User: Here are a target, dephospho-CoA kinase from Bacteroidota, and a 63-residue minibinder.

Target: MLRVGITGGIGSGKSTVCRIFETLGVPVYYADEEAKKLISNDANVKAEIIKLLGEEAYLNGDYNVPFVKKAVFQDASLLTSLNGIVHPAVKEHAMEWMEAHADKPYVLKEAAIMKKGTDLDKIIYVSASEEIRLARILERDTERTEEEIRAIMKNQFSPAYFEEISDFIIENENDLLIPQVLAIHQKLITS

Starting design: SEEDRLVAYAIRVQALIKGDDPNRRKNIRKAIEQLEDWLENSDDPDIREFIRILIKVLEEKLQ

This is the structural model for those sequences.
Amino acid sequence: MLRVGITGGIGSGKSTVCRIFETLGVPVYYADEEAKKLISNDANVKAEIIKLLGEEAYLNGDYNVPFVKKAVFQDASLLTSLNGIVHPAVKEHAMEWMEAHADKPYVLKEAAIMKKGTDLDKIIYVSASEEIRLARILERDTERTEEEIRAIMKNQFSPAYFEEISDFIIENENDLLIPQVLAIHQKLITS
Amino acid sequence: SEEDRLVAYAIRVQALIKGDDPNRRKNIRKAIEQLEDWLENSDDPDIREFIRILIKVLEEKLQ
Repeated sequence: MLRVGITGGIGSGKSTVCRIFETLGVPVYYADEEAKKLISNDANVKAEIIKLLGEEAYLNGDYNVPFVKKAVFQDASLLTSLNGIVHPAVKEHAMEWMEAHADKPYVLKEAAIMKKGTDLDKIIYVSASEEIRLARILERDTERTEEEIRAIMKNQFSPAYFEEISDFIIENENDLLIPQVLAIHQKLITS
Repeated sequence: SEEDRLVAYAIRVQALIKGDDPNRRKNIRKAIEQLEDWLENSDDPDIREFIRILIKVLEEKLQ
């Protein structure tokens, strides 16, 4: 079983690419979504968050997002401590999840940051020009300005870095995604 | 675009067939029929290939 990472800058459309792989029967691990599930449902994670932030972190059994946002805004060290609880739990859960799919030819892990030479065998980079990514973000995000979005993009990724570490590139600009996904899928299932 | 519509459709179909719904097999057969009609009315060779693969995946789930 190959452990395949999929990454891309904000607005690149990597979620859409992941959904295409899913329709082909490929298991996909969405790190941010699984973090939310762990925070809501995992007894050890909940206990550690309550120890850090107090019982008000949960309201009627549900994660109290407004309370947590206010607390971490007022004290940045709490955000670091919260990430110190959540990040290791997500890492362990992702490893267990991948082992549970060992009978599959490959699995995908979607994340914004990928490192060369880690627990991944292959990396897919979803690429789009800054202008196209900006247009996509502005269409869906009415709260941030173009300048704020460009500042985020400038600090997130180097295209040269992703081109260096990636085994495959999907271009999400003018070309169809499906033929590119199918070509990569075929290579991964015949390994 | 046709690709965007097909991807959105495929995602909805995957959501419908994941559960233990007693209508699961009926929903799979209905999706195959709709995809076969889509295939007959699509001109793009790459889109047509994807539709055929989706149909095959769904047929395997009926077995």

How does the binder sit?

Model: Its first and third helices lie against a largely hydrophobic patch. On helix 1, binder E3 meets target L176, L177 and I178, V7 touches target I20 and I178, A10 and Q14 rest on target T23, and I11 reaches target R19. On helix 3, binder F50 sits among target I20, L24, I178 and L182, with binder D46, E49, I53 and L54 making contacts around it.

All structures and outcomes here are computed predictions, with no experiment to confirm them. Each round is compared with the reference, the best design so far.

User: What do L6W and D46S do to the starting design?

Model: Binder L6 only grazes target I178, and D46 rests on target P179. The pair is predicted to weaken binding. The variant has no reliable placement, so contacts cannot show which swap is responsible.

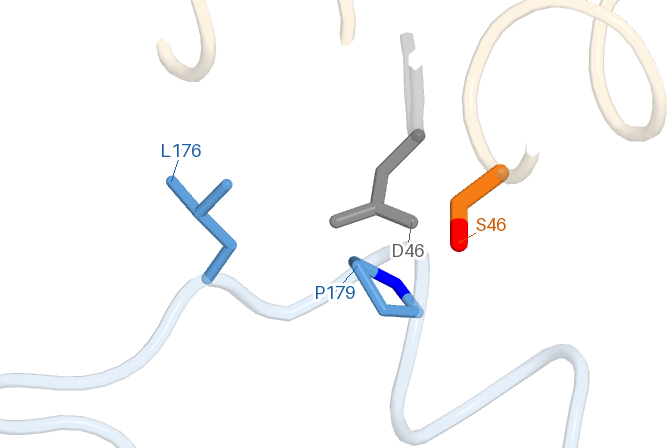
D46S near target L176 and P179, with the old side chain gray, the new one orange and target residues blue. These views use one predicted model apiece and draw its polar contacts as dashes; some don't hold up in repeat predictions, and the text doesn't count them.

User: What about F50H?

Model: Binder F50 nestles among target I20, L24, I178 and L182. Predicted binding is weaker with histidine. Its contacts are uncertain, but a smaller, more polar ring probably suits these hydrocarbon side chains less well.

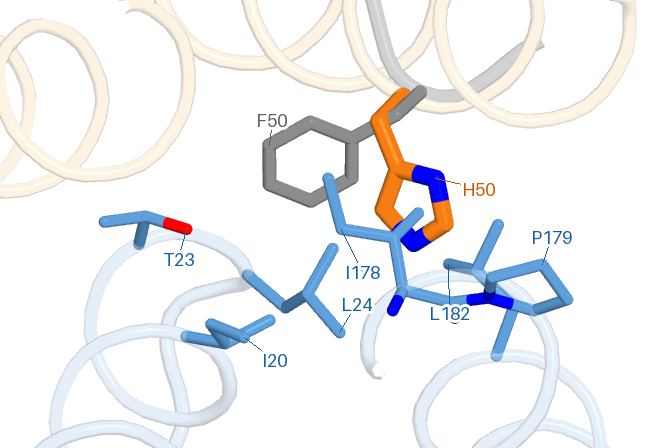
F50H laid onto the earlier pose, among target I20, L24, I178 and L182.

User: And F50R?

Model: This replaces the same ring in the same hydrophobic cluster, and it too is predicted to weaken binding. No dependable pose emerges. Arginine has ample length, but its charge would likely be costly to bury there.

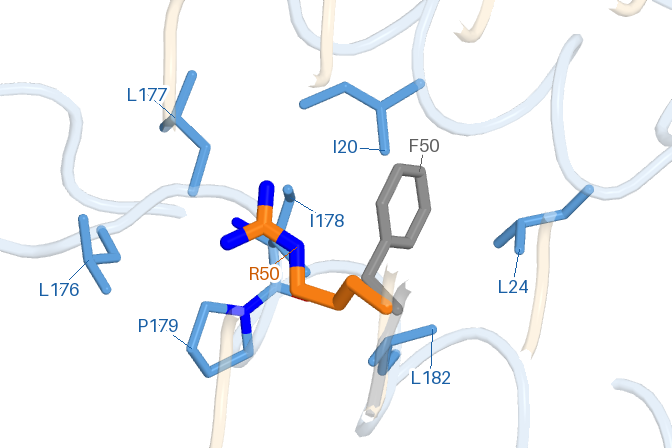
F50R overlaid on the earlier pose, with target I20, L24, I178 and L182.

User: How do E3R and I53N fare together?

Model: Binder E3 lies against target L176, L177 and I178, hydrogen bonding to the backbone of L177 and I178, while binder I53 touches target L182. Predicted binding weakens, and the binder's position becomes unclear. Arginine may disrupt the backbone bonds, or asparagine may be too polar beside leucine. The starting design remains the reference.

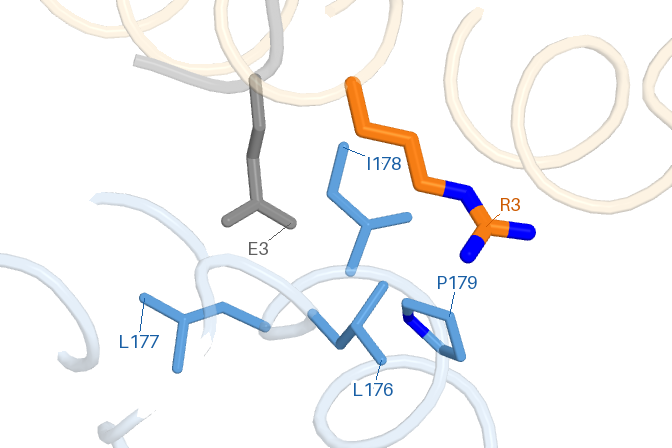
E3R beside target L176, L177, I178 and P179.

User: What happens with E3H, D46Y and E59K?

Model: Binder E3 holds that target backbone, D46 touches target P179, and E59 has no lasting contact. Predicted binding is essentially unchanged, so these swaps are not kept.

Binder H3 reproduces the glutamate's packing and hydrogen bonds, and Y46 stays on target P179. Elsewhere, binder L6 settles against target I178 and binder K18 forms a salt bridge with target E22. The contacts do not explain why these additions bring no net gain.

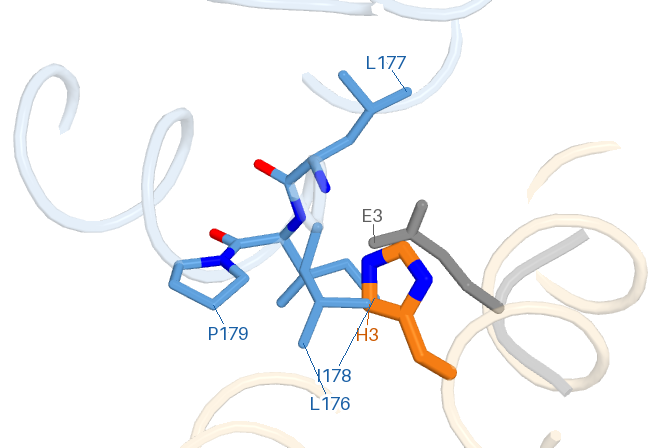
E3H next to target L176, L177, I178 and P179.

User: Suppose F50R comes with I53V?

Model: Binder F50 occupies the hydrophobic cluster, and I53 shares its contact with target L182. The combination is predicted to weaken binding and yields no trustworthy pose. Since F50R is unfavorable alone, it could account for the loss, leaving valine's effect unknown.

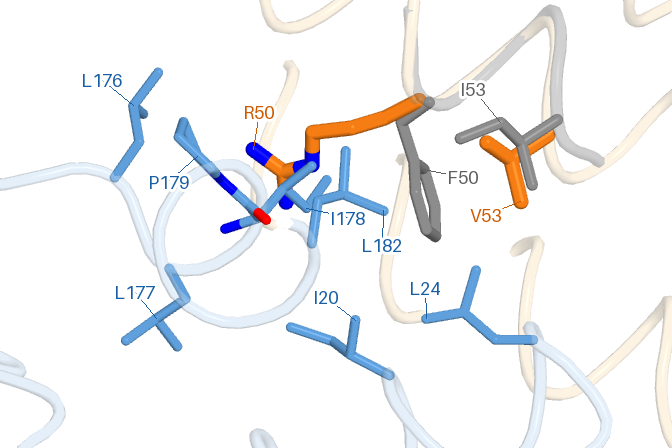
F50R and I53V laid onto the earlier pose, near target I20, L24, I178 and L182.

User: What about E3K, A10V and F50Y?

Model: Binder E3 bonds to the target backbone, A10 sits on target T23, and F50 contacts the cluster. Predicted binding is weaker, with the placement unresolved. Tyrosine's hydroxyl might fit poorly in nonpolar surroundings, but lysine or the bulkier valine could equally be responsible.

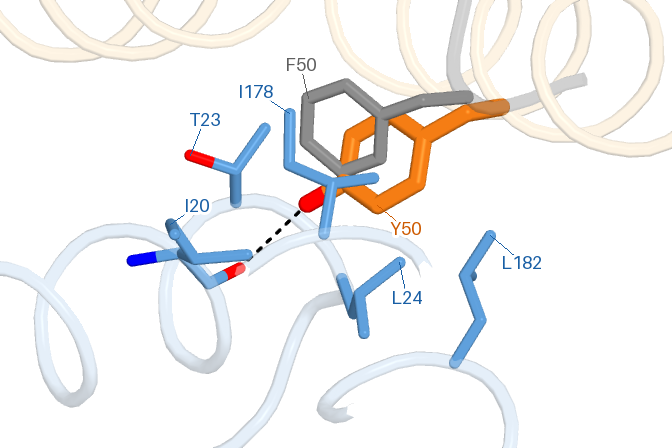
F50Y among target I20, T23, L24, I178 and L182.

User: And E3H, Q14I and E60A?

Model: Binder E3 meets target L176 through I178, Q14 touches target T23, and E60 makes no regular contact. Predicted binding is much stronger, and this becomes the reference.

Binder H3 preserves the packing and backbone bonds, while I14 covers target E22 and T23. Binder L6 gains contact with target I178, K18 forms a salt bridge with target E22, and V57 reaches target G25. Isoleucine may pack better against the threonine methyl and the glutamate's carbon chain, although this round isolates none of the swaps.

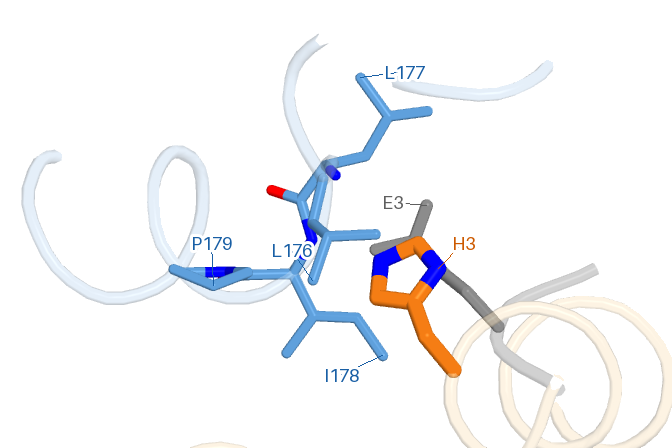
E3H alongside target L176, L177, I178 and P179.

User: What does H3E do to this reference?

Model: Binder H3 lies along target L176 through I178 and bonds to the backbone there. Restoring glutamate is predicted to weaken binding greatly, leaving no reliable pose. Histidine therefore matters in this background and stays, even though it came with no overall gain in round 5. Perhaps a neutral ring offers hydrogen bonds without the cost of stripping water from a carboxylate.

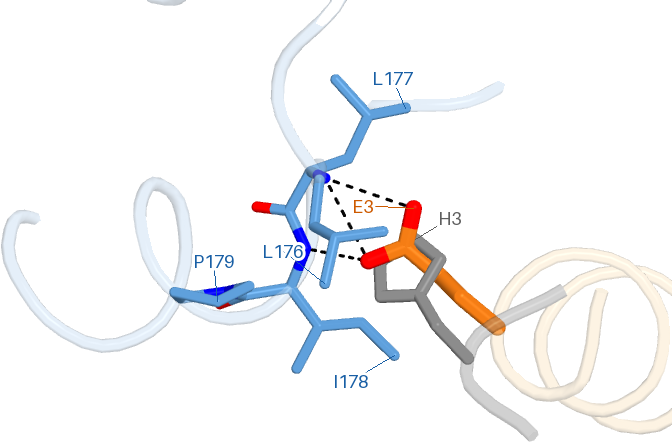
H3E beside target L176, L177, I178 and P179.

User: How about I47M?

Model: Binder I47 only brushes target I178. This swap is predicted to strengthen binding by a large margin, and it joins the reference. Binder M47 now rests firmly against target I178, probably because its longer, flexible chain reaches where branched isoleucine cannot.

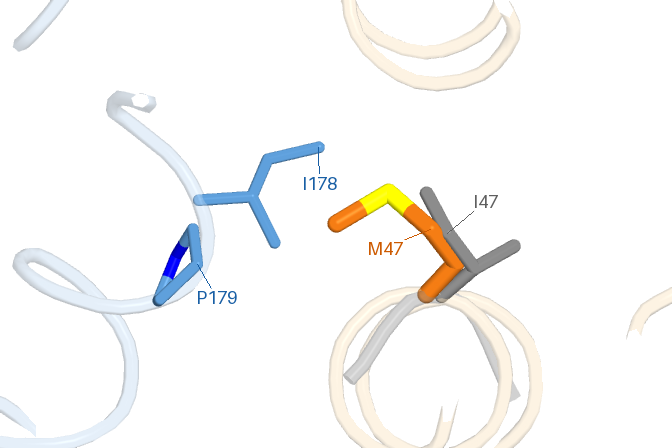
I47M near target I178 and P179.

User: What follows from L6I, E49I and F50E?

Model: Binder L6 touches target I178, E49 touches target L182, and F50 spans the cluster. Predicted binding is far weaker, and no pose can be trusted. Putting a carboxylate in the hydrophobic patch is the likeliest cause, given the other F50 variants, but the accompanying swaps may contribute.

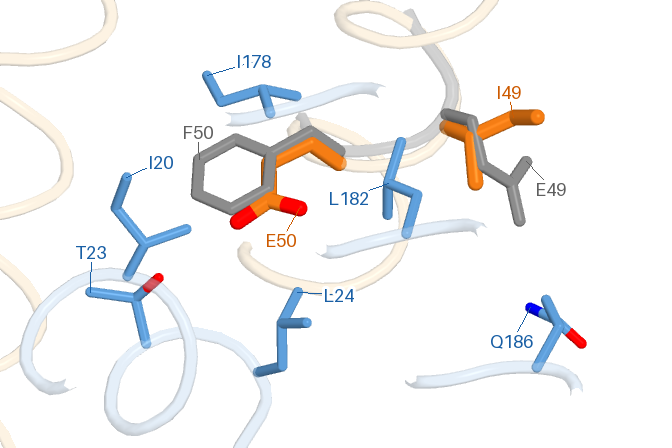
F50E and E49I overlaid on the earlier pose, with target I20, L24, I178, L182 and Q186.

User: And L16K with D46Y?

Model: Binder L16 has no persistent target contact, and D46 lies on target P179. Predicted binding stays about level, so the reference stands. Binder Y46 extends across target P179 and L182, while binder K16 stays out of the interface. As in round 5, a larger ring at position 46 seems to add little.

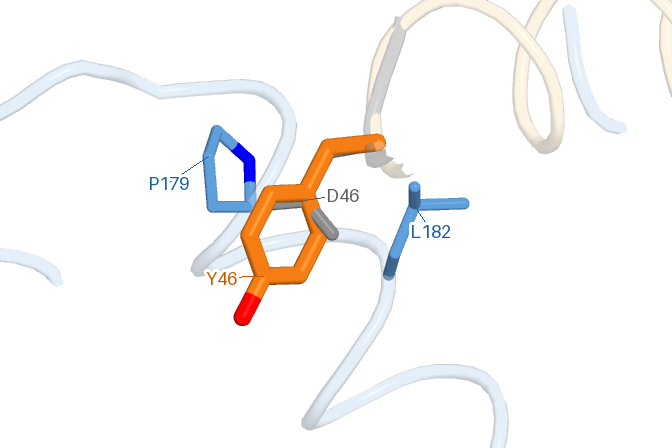
D46Y next to target P179 and L182.

User: What do I17V and L54Y do?

Model: Binder I17 makes no regular target contact, and L54 leans on target T23. Together the swaps are predicted to weaken binding sharply.

Binder Y54 still touches target T23 and V17 gains no contact, but the pose shifts. Binder A10, D46 and M47 lose target T23, P179 and I178, respectively. The larger tyrosine may wedge the surfaces apart, though an effect of valine on the binder's fold cannot be excluded.

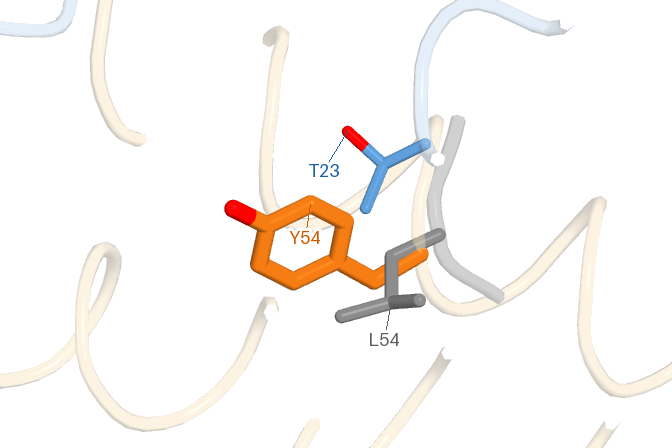
L54Y at target T23, with the old binder laid onto the new pose.

User: What if I17V is paired with I53K?

Model: Binder I17 is off the interface, and in this reference I53 touches target L24. Predicted binding is much weaker, without a dependable placement. Lysine may be unwelcome at the hydrophobic edge, but I17V appears in both this round and the previous one, so it remains a suspect.

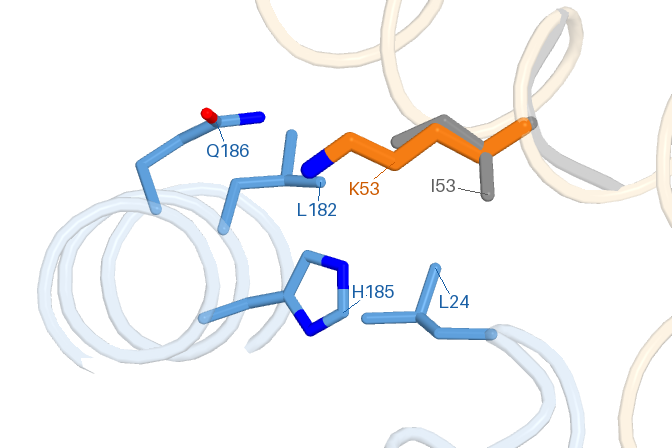
I53K laid onto the earlier pose, near target L24, L182, H185 and Q186.

User: How do H3F, I14F and L54W fare?

Model: Binder H3 bonds to the backbone of target L177 and I178, while binder I14 and L54 both rest on target T23. The set is predicted to weaken binding.

The binder docks differently: F3 meets target T16, R19 and I20, F14 meets target P179 and L182, and W54 meets target L176 and I178. Lost hydrogen bonds, added bulk or both may drive the rearrangement.

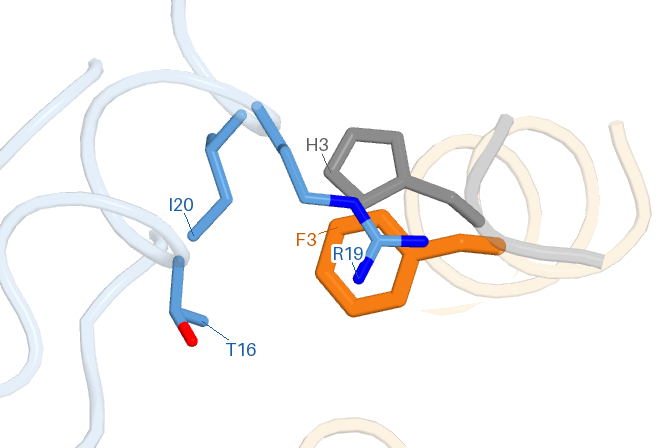
H3F near target T16, R19 and I20, with the old binder superimposed on the new pose.

User: What about I14W and L16K?

Model: Binder I14 touches just target T23 in the current reference, and binder L16 has no stable contact. Predicted binding is stronger, and both swaps are carried forward.

Binder W14 covers target E22 and T23, while binder K16 makes no lasting contact. The broad indole ring is the likelier contributor, since L16K also appeared in the neutral round 12, but neither swap is tested alone.

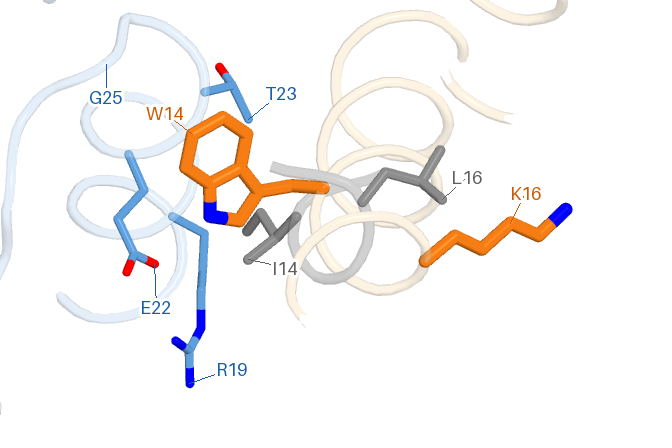
I14W and L16K, shown with target R19, E22, T23 and G25.

User: And V57L?

Model: Binder V57 sits against target L24 and G25. Leucine is predicted to weaken binding, so valine stays. Binder L57 keeps target L24 but loses G25, suggesting that compact valine fits better where the target helix turns into a loop.

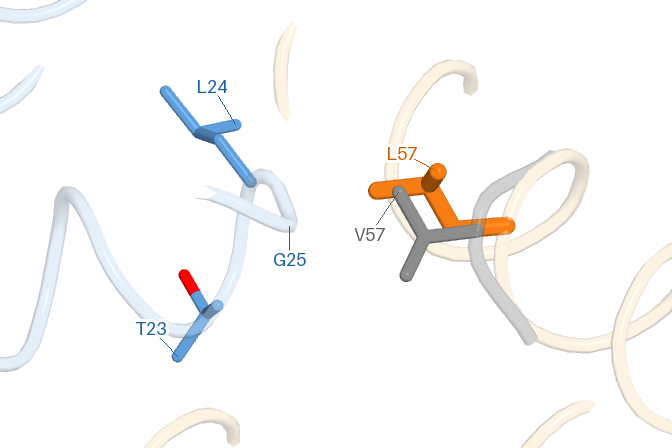
V57L beside target T23, L24 and G25.

User: What does H3F do alone?

Model: Binder H3 lies against target L176, L177 and I178, with hydrogen bonds to the backbone. With phenylalanine, predicted binding is far weaker. The binder again adopts another pose, placing F3 on target T16, R19 and I20. Phenylalanine's ring lacks histidine's nitrogens, so the lost hydrogen bonds probably help set the original orientation.

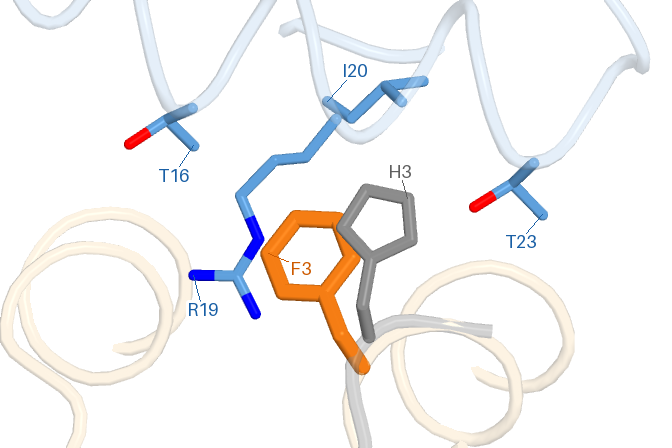
H3F with target T16, R19, I20 and T23, the old binder laid onto the new pose.

User: Which design comes out best overall?

Model: It is the reference from round 16, carrying E3H, Q14W, L16K, I47M and E60A relative to the start. Its predicted binding is much stronger than the starting design's, and its interface is modelled with confidence.

Final design: SEHDRLVAYAIRVWAKIKGDDPNRRKNIRKAIEQLEDWLENSDDPDMREFIRILIKVLEAKLQ

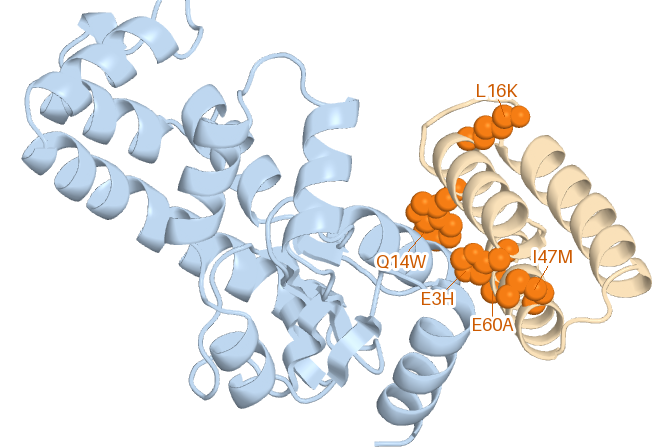
The final complex, with the target pale blue, the binder pale orange and side chains that differ from the start as orange spheres.

User: So what does this target want from a binder?

Model: The predictions favor nonpolar cover over target I20, L24, I178 and L182, centered on binder F50. Binder L6, V7 and a flexible M47 surround target I178, while binder I53 and a compact V57 cover target L24. Beside that patch, they favor histidine at binder position 3, a ring that can hydrogen bond to the backbone of target L177 and I178.

Around target T23, the favored design has a small A10, a medium-sized L54 and a broad W14. Binder K18 pairs with target E22, although it also lies near the like charge of target R19. Binder position 46 appears to tolerate tyrosine without clear benefit.

The predictions argue against histidine or charge at binder position 50, glutamate or phenylalanine in place of H3, and leucine at 57. Polar residues at 53 and large aromatics at 54 also look unfavorable, though that evidence comes only from combined swaps.